# Editing an antibody Fv against a THUMP domain

Our target is the THUMP domain of a probable tRNA sulfurtransferase from Halothermothrix orenii: NQFIEKLKMVPGIVSLSPTAVCPLDFDSLKETSVKVLKDAINDYPATFKVETRRANKQFPYKSPEVSREIGAHLLRSINTPDHNILTVDVHNPRYTLKIEIRKKNIYVFTRS

Our starting Fv, numbered sequentially along each chain, with H: and L: marking its heavy and light residues: VH: EVTLKESGPALVKPTQTLTLTCTFSGFSLTTPKDIIGWIRQPPGKALEWLANIAGDDRKHYNPSLKNRLTISKDTSKNQVVLTMTNMDPVDTATYYCAREDIDAFDVWGQGTMVTVSS VL: DIQMTQSPSSLSASVGDRVTITCLASEDKDITAAWYQQKPGKAPKLLIYATDTLQSGVPSRFSGSGSGTDYTLTISSLQPEDFATYYCQQSDYYPYTFGGGTKVEIK

Folding the sequences together gives this model.
């Protein structure tokens, strides 16, 4: 927290979330991604994209597959007809959910 | 020992549908890590990826073939089937099935030559 | 789509020569390269995966390297059985794409 607060005081620095860690499985990634993005969004309507880096090439899903599936899951889990309006914007998103798939764990965080 | 073998017609007429079967042994196609793909090679030309299917039934297709492809599996028979519609003489090629492991095709079938002509 | 541009398209070399084949990816997307050897009338054979890892049973004279957009297959001392066509490939992003091939011929 103190490190994050010092970064916010530097001109040009965007907001960073703390990094969440989850096991190497897709269901855990889905749950963690919902929590991380939901905690990061301050106000709706909001735009987002998912960026995945597969540093662990033994993970069976390719980066675009992960980004697509997690993006769809976030839309299904966060959107409501009335008030949580969330849409994908691949060019100028307000929030970027970042996923890094490593040897032992998956790391999930936002950049806004 | 892991093996794959392609079977299907050697000759098809233009507009017909090609059905190719990949029969494999020595591994299972049952988990997300288990992947079989199809690749073709026109005579004297480069390799072209067509489609793949994973053990959890995920499927991907080369979009350049404009939805002409369908891939499926029958795990009880250790088979993967590729169907390609509206064949044209430019589709003449050797067709391979291959196992994918760690972002590479580590075991290939011998290939089957398919000629498309009147 | 990520295109893999392979060069040269052919080369002539002598036994014992060091041979280098290059593959350029059209985008820098942190891909890895695979390399295949193909002899006439035969299926391709995997040589290198994950850019620099030798497939089991492949002689150590073959090596791979690269990052970003530039990927290289090197044969440190060409042997008679190495005269073949070589292909690079990426499979990090759909559709999977192969290079155009490099035919290595005897001088």
């Amino acid at each position: 927290n103190q490190f994050i607060e010092k970064l916010k005081m530097v001109p040009g620095i965007v907001s960073l979330s703390p990094t969440a860690v989850c096991p190497l499985d897709f269901d855990s990634l889905k749950e963690t991604s919902v929590k991380v993005l939901k905690d990061a969004i301050n106000d709706y309507p909001a735009t987002f994209k998912v960026e995945t880096r597969r540093a662990n090439k033994q993970f069976p899903y390719k980066s675009p597959e992960v980004s697509r599936e997690i993006g769809a899951h976030l839309l299904r889990s966060i959107n409501t007809p009335d008030h949580n309006i969330l849409t994908v914007d691949v060019h100028n998103p307000r929030y970027t959910l970042k996923i890094e798939i490593r040897k032992k764990n998956i790391y999930v965080f936002t950049r806004s | 020992e892991v093996t794959l073998k392609e079977s299907g017609p050697a000759l098809v007429k233009p507009t017909q549908t090609l059905t190719l079967t990949c029969t494999f042994s020595g591994f299972s196609l049952t988990t997300p890590k288990d992947i079989i793909g199809w690749i073709r090679q026109p005579p004297g030309k480069a390799l072209e990826w067509l489609a793949n299917i994973a053990g959890d039934d995920r499927k991907h297709y080369n979009p350049s073939l404009k939805n002409r492809l369908t891939i499926s599996k029958d795990t009880s028979k250790n088979q993967v089937v590729l169907t390609m519609t509206n064949m044209d003489p430019v589709d003449t090629a050797t067709y391979y099935c291959a196992r994918e492991d760690i972002d590479a095709f580590d075991v290939w079938g011998q290939g089957t030559m398919v000629t498309v002509s009147s | 789509d990520i295109q893999m541009t392979q060069s040269p398209s052919s080369l002539s070399a002598s036994v014992g020569d060091r041979v280098t084949i290059t593959c350029l990816a059209s985008e820098d997307k942190d891909i890895t390269a695979a390399w295949y050897q193909q002899k006439p009338g035969k299926a391709p054979k995997l040589l290198i995966y994950a850019t620099d890892t030798l497939q089991s049973g492949v002689p150590s004279r073959f090596s791979g390297s690269g990052s970003g957009t530039d990927y290289t297959l090197t044969i440190s001392s060409l042997q008679p059985e190495d005269f073949a066509t070589y292909y690079c490939q990426q499979s990090d992003y759909y559709p999977y794409t192969f290079g155009g091939g490099t035919k290595v011929e005897i001088k």

The structures and binding effects we discuss, however plausible, are predictions rather than measurements.

## L:Asp30→Glu/L:Ser91→Asn/L:Asp92→Leu

Introduced into the starting Fv, our first template, L:Asp30→Glu/L:Ser91→Asn/L:Asp92→Leu compromises the predicted affinity. In CDR-L1, L:Asp30 forms a salt bridge with target Arg53 and a backbone hydrogen bond with Lys57. In CDR-L3, L:Ser91 makes a backbone hydrogen bond with target Lys62, while L:Asp92 pairs with Arg54 and Lys57.

The mutant cannot be placed reliably on the target. Removing an acid from beside this basic patch is a plausible cost, but we cannot separate the edits. We keep the template.

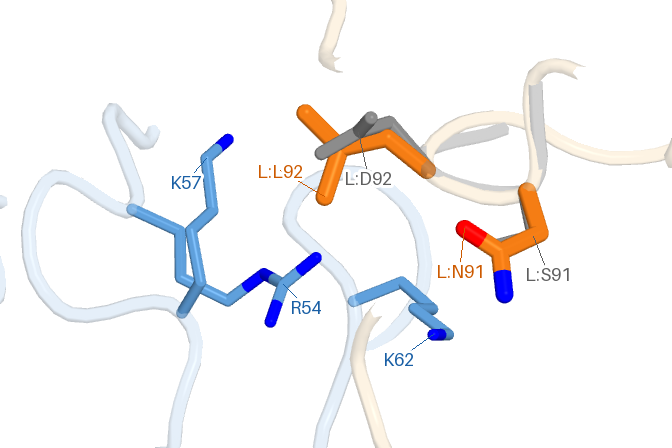
L:Asp92→Leu/L:Ser91→Asn is laid onto the template's pose, with old side chains in gray, new ones in orange, and target Arg54, Lys57 and Lys62 in blue. Throughout, dashed lines are the polar contacts of just the one model drawn; some don't hold up in repeat predictions, and the text doesn't count them.

## H:His60→Phe/L:Tyr94→Phe

Now take the binder carrying H:His60→Phe/L:Tyr94→Phe, which is predicted to outperform the template in binding the target. H:His60, in CDR-H2, rests against target Glu65 and hydrogen-bonds to it, whereas phenylalanine keeps only the packing. In CDR-L3, L:Phe94 lies against target Lys62 and Glu65, just as the tyrosine does.

So we lose a hydrogen bond and still come out ahead, which the contacts do not explain. Both edits go into the template.

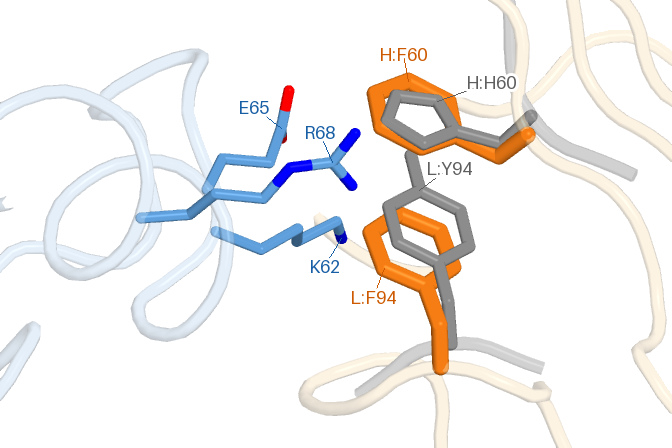
H:His60→Phe/L:Tyr94→Phe appears with target Lys62, Glu65 and Arg68.

## H:Ile35→Tyr

Binding-wise, the H:Ile35→Tyr mutant is predicted to be severely impaired. H:Ile35, in CDR-H1, has no lasting contact with the target, and with tyrosine there the complex has no dependable pose. Perhaps the larger ring lacks room among its present neighbours. The template stays as it is.

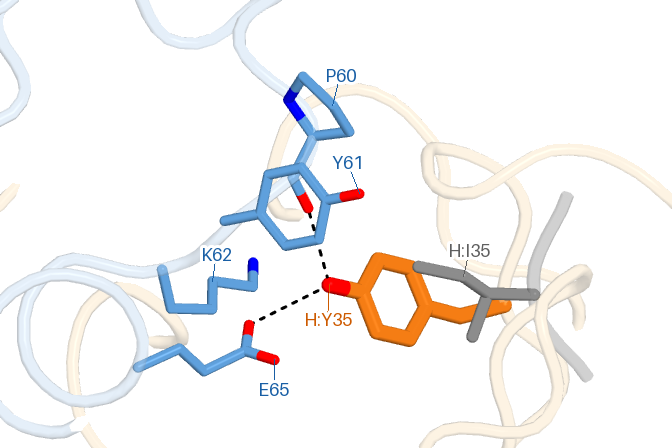
H:Ile35→Tyr is drawn with target Pro60, Tyr61, Lys62 and Glu65.

## H:Glu100→Trp/L:Tyr96→Asp

In this mutant, H:Glu100→Trp/L:Tyr96→Asp is expected to render the binder far less sticky toward the target. Both original residues meet target Lys62: H:Glu100 from CDR-H3 through a salt bridge, and L:Tyr96 from CDR-L3 through packing.

That suits a lysine, with its charged tip and hydrocarbon stem. The mutant's placement is uncertain, but exchanging the positions of acid and aromatic probably spoils the fit. We take neither edit.

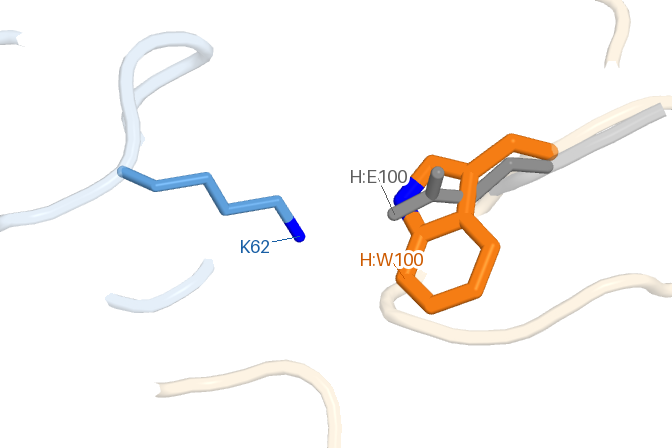
H:Glu100→Trp is overlaid on the template's pose beside target Lys62.

## H:Arg58→Leu

Introduced alone, H:Arg58→Leu gives a computed affinity that is badly compromised. This CDR-H2 arginine lies against target Tyr61 and forms a salt bridge with Glu65. Leucine offers a hydrophobic surface but has neither the reach nor the charge, and no convincing pose emerges. We infer that those properties matter, and retain arginine.

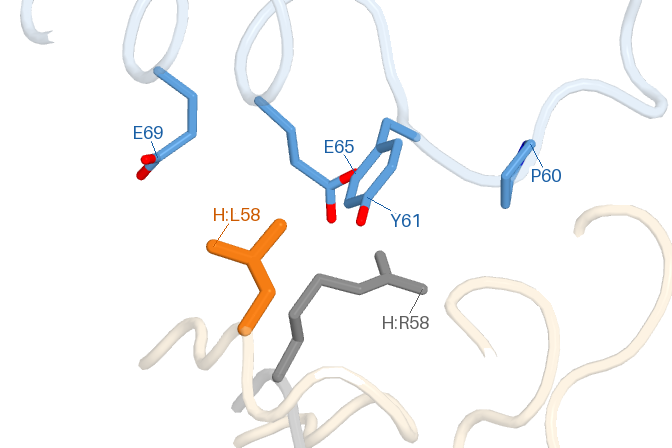
H:Arg58→Leu is shown with target Pro60, Tyr61, Glu65 and Glu69.

## H:Phe60→Asn

Consider the binder carrying H:Phe60→Asn, which far outperforms the template in predicted binding. Where phenylalanine simply leans on target Glu65, asparagine hydrogen-bonds to both Glu65 and Arg68. An amide can donate and accept hydrogen bonds, so it seems well matched to these oppositely charged helix residues.

The neighbours respond too. H:Arg58 gains a hydrogen bond to the backbone of target Pro60 and packing against Glu65, while L:Phe94 now reaches target Pro64. This becomes our template.

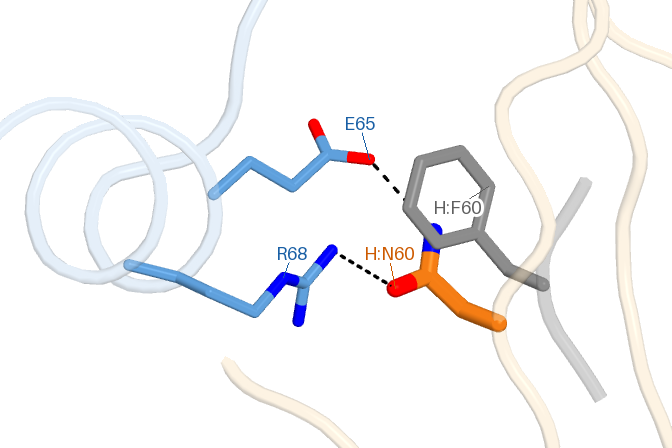
H:Phe60→Asn appears beside target Glu65 and Arg68.

## H:Asp34→Tyr/H:Ile35→Tyr/L:Ser91→Ala

In terms of modelled binding, the H:Asp34→Tyr/H:Ile35→Tyr/L:Ser91→Ala mutant is improved. Neither H:Asp34 nor its replacement in CDR-H1 holds a steady contact, and L:Ala91 preserves the backbone hydrogen bond with target Lys62. H:Tyr35, however, settles against target Lys62 and Glu65 and hydrogen-bonds to Glu65 and the Pro60 backbone. Meanwhile, H:Arg58 loses its own bond to that backbone, and L:Tyr96 gains one to target Lys62.

Remember that H:Ile35→Tyr alone fares very poorly in the earlier template. The smaller H:Asn60 may now leave room for it, or the accompanying edits may help. We cannot credit any single edit, and we carry all three forward.

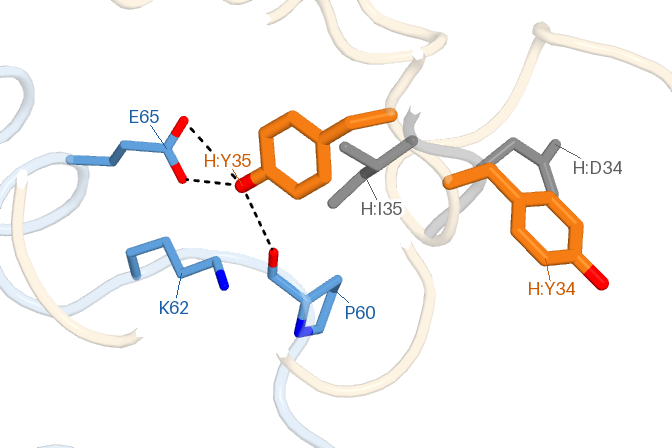
H:Asp34→Tyr/H:Ile35→Tyr is drawn with target Pro60, Lys62 and Glu65.

## H:Arg58→Ala/H:Asn60→Arg

Here, H:Arg58→Ala/H:Asn60→Arg is predicted to make the binder much less sticky. Alanine cannot reproduce the salt bridge from H:Arg58 to target Glu65, and offers little surface for Tyr61. Replacing H:Asn60 removes the amide that bonds to target Glu65 and Arg68, and may bring a repelling charge near the latter.

Without a trustworthy pose this remains inference, but moving the arginine along the chain does not appear to preserve its role. We drop both edits.

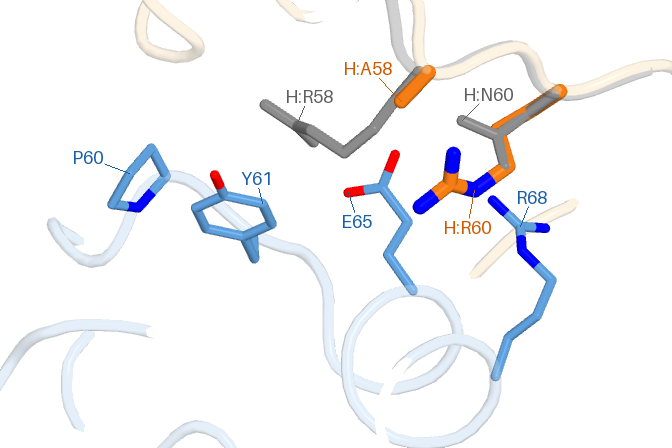
H:Arg58→Ala/H:Asn60→Arg is laid onto the template's pose with target Pro60, Tyr61, Glu65 and Arg68.

## H:Tyr35→Leu/H:Asp56→Asn/L:Tyr96→Glu

Introduced together, H:Tyr35→Leu/H:Asp56→Asn/L:Tyr96→Glu gives a predicted affinity that is roughly conserved. H:Leu35 loses the tyrosine's hydrogen bonds and only grazes target Glu65. L:Glu96 likewise trades packing and a hydrogen bond for a faint contact with target Lys62. In CDR-H2, H:Asn56 bonds to target Tyr61 as aspartate does, so that contact seems not to need a charge.

H:Arg58 regains its bond to the target's Pro60 backbone, which may offset some losses, though the contacts do not fully explain the tie. The template is unchanged.

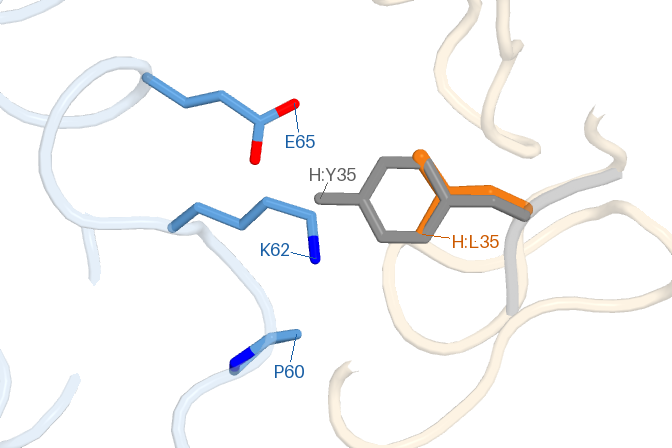
H:Tyr35→Leu appears with target Pro60, Lys62 and Glu65.

## H:Tyr35→Ile/L:Ala91→Asp/L:Phe94→Asn

Next is the binder carrying H:Tyr35→Ile/L:Ala91→Asp/L:Phe94→Asn, which falls far short of the template in computed binding. We remove the hydrogen bonds of H:Tyr35, along with aromatic rings that between them cover target Lys62, Pro64 and Glu65. We also add a charge at L:Ala91, whose link to target Lys62 is a backbone hydrogen bond.

The new contacts cannot be assigned with confidence. Since earlier templates tolerate H:Ile35, the light-chain edits or the combination may be responsible. We keep none of them.

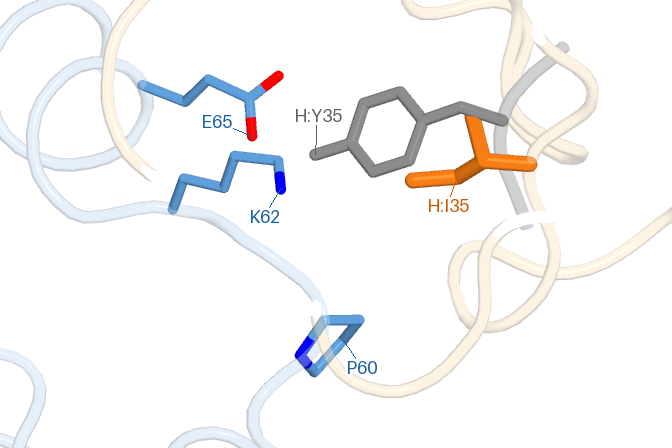
H:Tyr35→Ile is shown with target Pro60, Lys62 and Glu65.

## H:Arg58→Tyr

Binding-wise, the H:Arg58→Tyr mutant is expected to be greatly impaired. Tyrosine could in principle lie against target Tyr61 and Glu65 as arginine does, but it cannot form the salt bridge, and we get no reliable pose. Taken with the leucine result, this suggests that bulk cannot substitute for a long, positively charged side chain. Arginine stays.

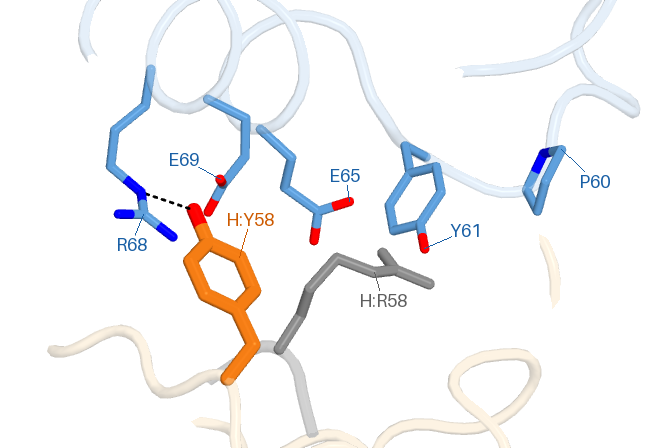
H:Arg58→Tyr is drawn with target Pro60, Tyr61, Glu65, Arg68 and Glu69.

## H:Ile102→Thr

In the prediction, H:Ile102→Thr leaves the binder about as sticky as before. This CDR-H3 residue only brushes Gln58 in a target loop, whether it is isoleucine or the smaller, more polar threonine. There is probably little to gain or lose from so light a contact, and the template keeps isoleucine.

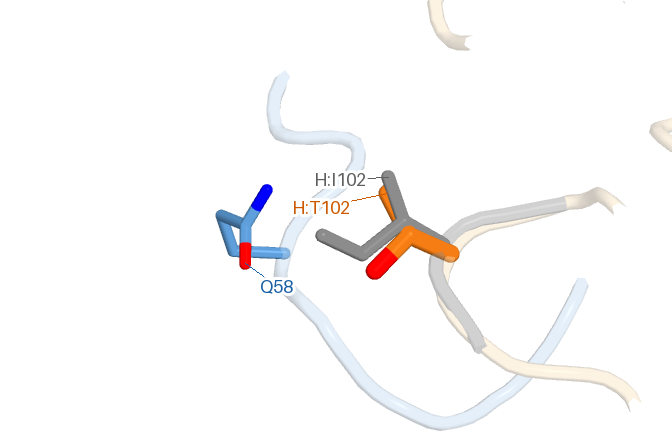
H:Ile102→Thr appears beside target Gln58.

## H:Lys33→Asp/H:Gly55→Tyr

Introduced into the binder, H:Lys33→Asp/H:Gly55→Tyr lowers the modelled affinity. H:Lys33, in CDR-H1, makes a glancing contact with target Pro60 that aspartate does not sustain. In CDR-H2, neither H:Gly55 nor its replacement engages the target consistently.

Notice, though, that H:Pro32 loses its packing against target Tyr61. Reversing a charge or replacing a flexible glycine may shift these loops, so the cost could be indirect. We leave both edits behind.

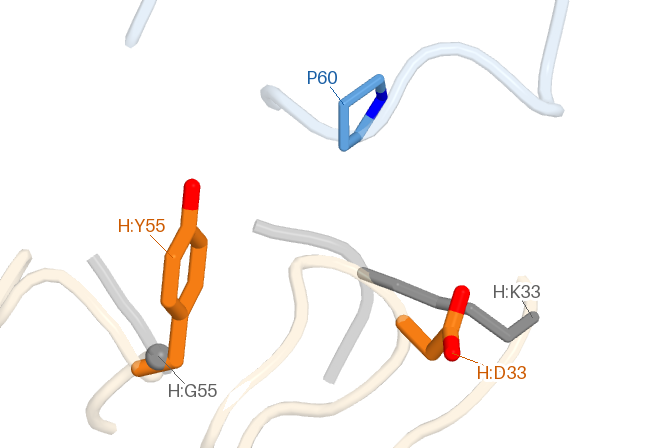
H:Lys33→Asp/H:Gly55→Tyr is shown with target Pro60.

## H:Pro32→Val/L:Tyr93→Pro/L:Phe94→Tyr

Take the binder carrying H:Pro32→Val/L:Tyr93→Pro/L:Phe94→Tyr, which underperforms the template in predicted binding by a wide margin. H:Val32 preserves the CDR-H1 packing against target Pro60 and Tyr61. L:Tyr94 still covers target Lys62 and Pro64, and meets Glu65 with a hydrogen bond in place of packing. L:Pro93, however, gives up the tyrosine's contact with target Ser63 and Pro64.

Next door, L:Asp92 loses its salt bridge to target Lys57 and hydrogen-bonds to the side chain and backbone of Ser63. Proline may be reshaping CDR-L3, although this mutant does not isolate it. We stay with the template.

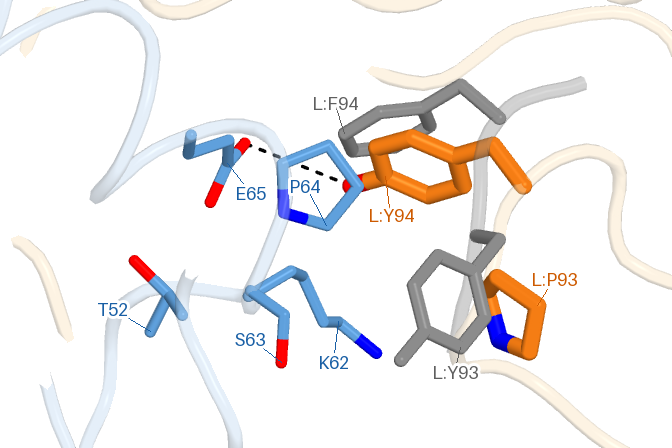
L:Tyr93→Pro/L:Phe94→Tyr is drawn with target Thr52, Lys62, Ser63, Pro64 and Glu65.

## L:Asp92→Trp/L:Tyr93→Val

In this mutant, L:Asp92→Trp/L:Tyr93→Val is computed to render the binder far less sticky. Tryptophan lies against target Arg54 and Lys57, but the aspartate's salt bridges to them are gone. L:Val93 keeps contact with target Pro64 but loses Ser63, and L:Asp30 loses its backbone hydrogen bond with target Lys57.

Packing seems a poor exchange for charge pairing on this basic patch, though the valine may share the blame. Neither edit is kept.

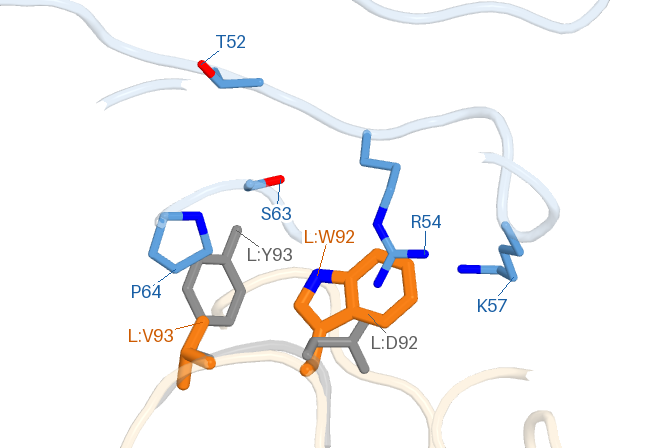
L:Asp92→Trp/L:Tyr93→Val appears with target Thr52, Arg54, Lys57, Ser63 and Pro64.

## H:Asp34→Tyr/H:Ile35→Tyr/H:His60→Asn/L:Ser91→Ala/L:Tyr94→Phe

These accumulated edits give our best design, predicted to bind far better than the starting Fv and with a confidently modelled interface: VH: EVTLKESGPALVKPTQTLTLTCTFSGFSLTTPKYYIGWIRQPPGKALEWLANIAGDDRKNYNPSLKNRLTISKDTSKNQVVLTMTNMDPVDTATYYCAREDIDAFDVWGQGTMVTVSS VL: DIQMTQSPSSLSASVGDRVTITCLASEDKDITAAWYQQKPGKAPKLLIYATDTLQSGVPSRFSGSGSGTDYTLTISSLQPEDFATYYCQQADYFPYTFGGGTKVEIK

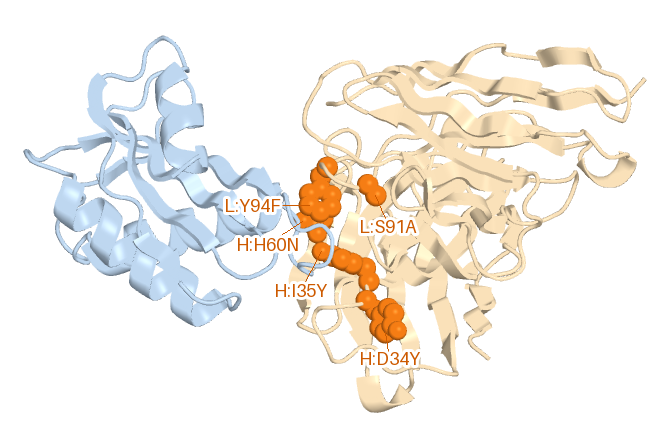
The whole final complex shows the target in pale blue and the binder in pale orange, with side chains that differ from the start as orange spheres.

So what does this target want? The predictions favor acids facing its basic residues: L:Asp30 at Arg53, L:Asp92 at Arg54 and Lys57, H:Glu100 at Lys62, and H:Asp103 at Arg54 and Lys62. At the target's helix, where single edits give us the clearest evidence, they favor the long, positive H:Arg58 against Glu65 and the small amide of H:Asn60 linking Glu65 and Arg68.

Around those polar contacts, they favor rings covering the target from Pro60 to Glu65, supplied by H:Pro32, H:Tyr35, L:Tyr93, L:Phe94 and L:Tyr96. H:Tyr35 depends on its surroundings, and in one combination both it and L:Tyr96 can be replaced at little predicted cost.

The predictions argue against removing the charge of H:Arg58. With less certainty, because those edits come in groups, they also argue against hydrophobic replacements for L:Asp92 or H:Glu100, proline in place of L:Tyr93, and arginine in place of H:Asn60.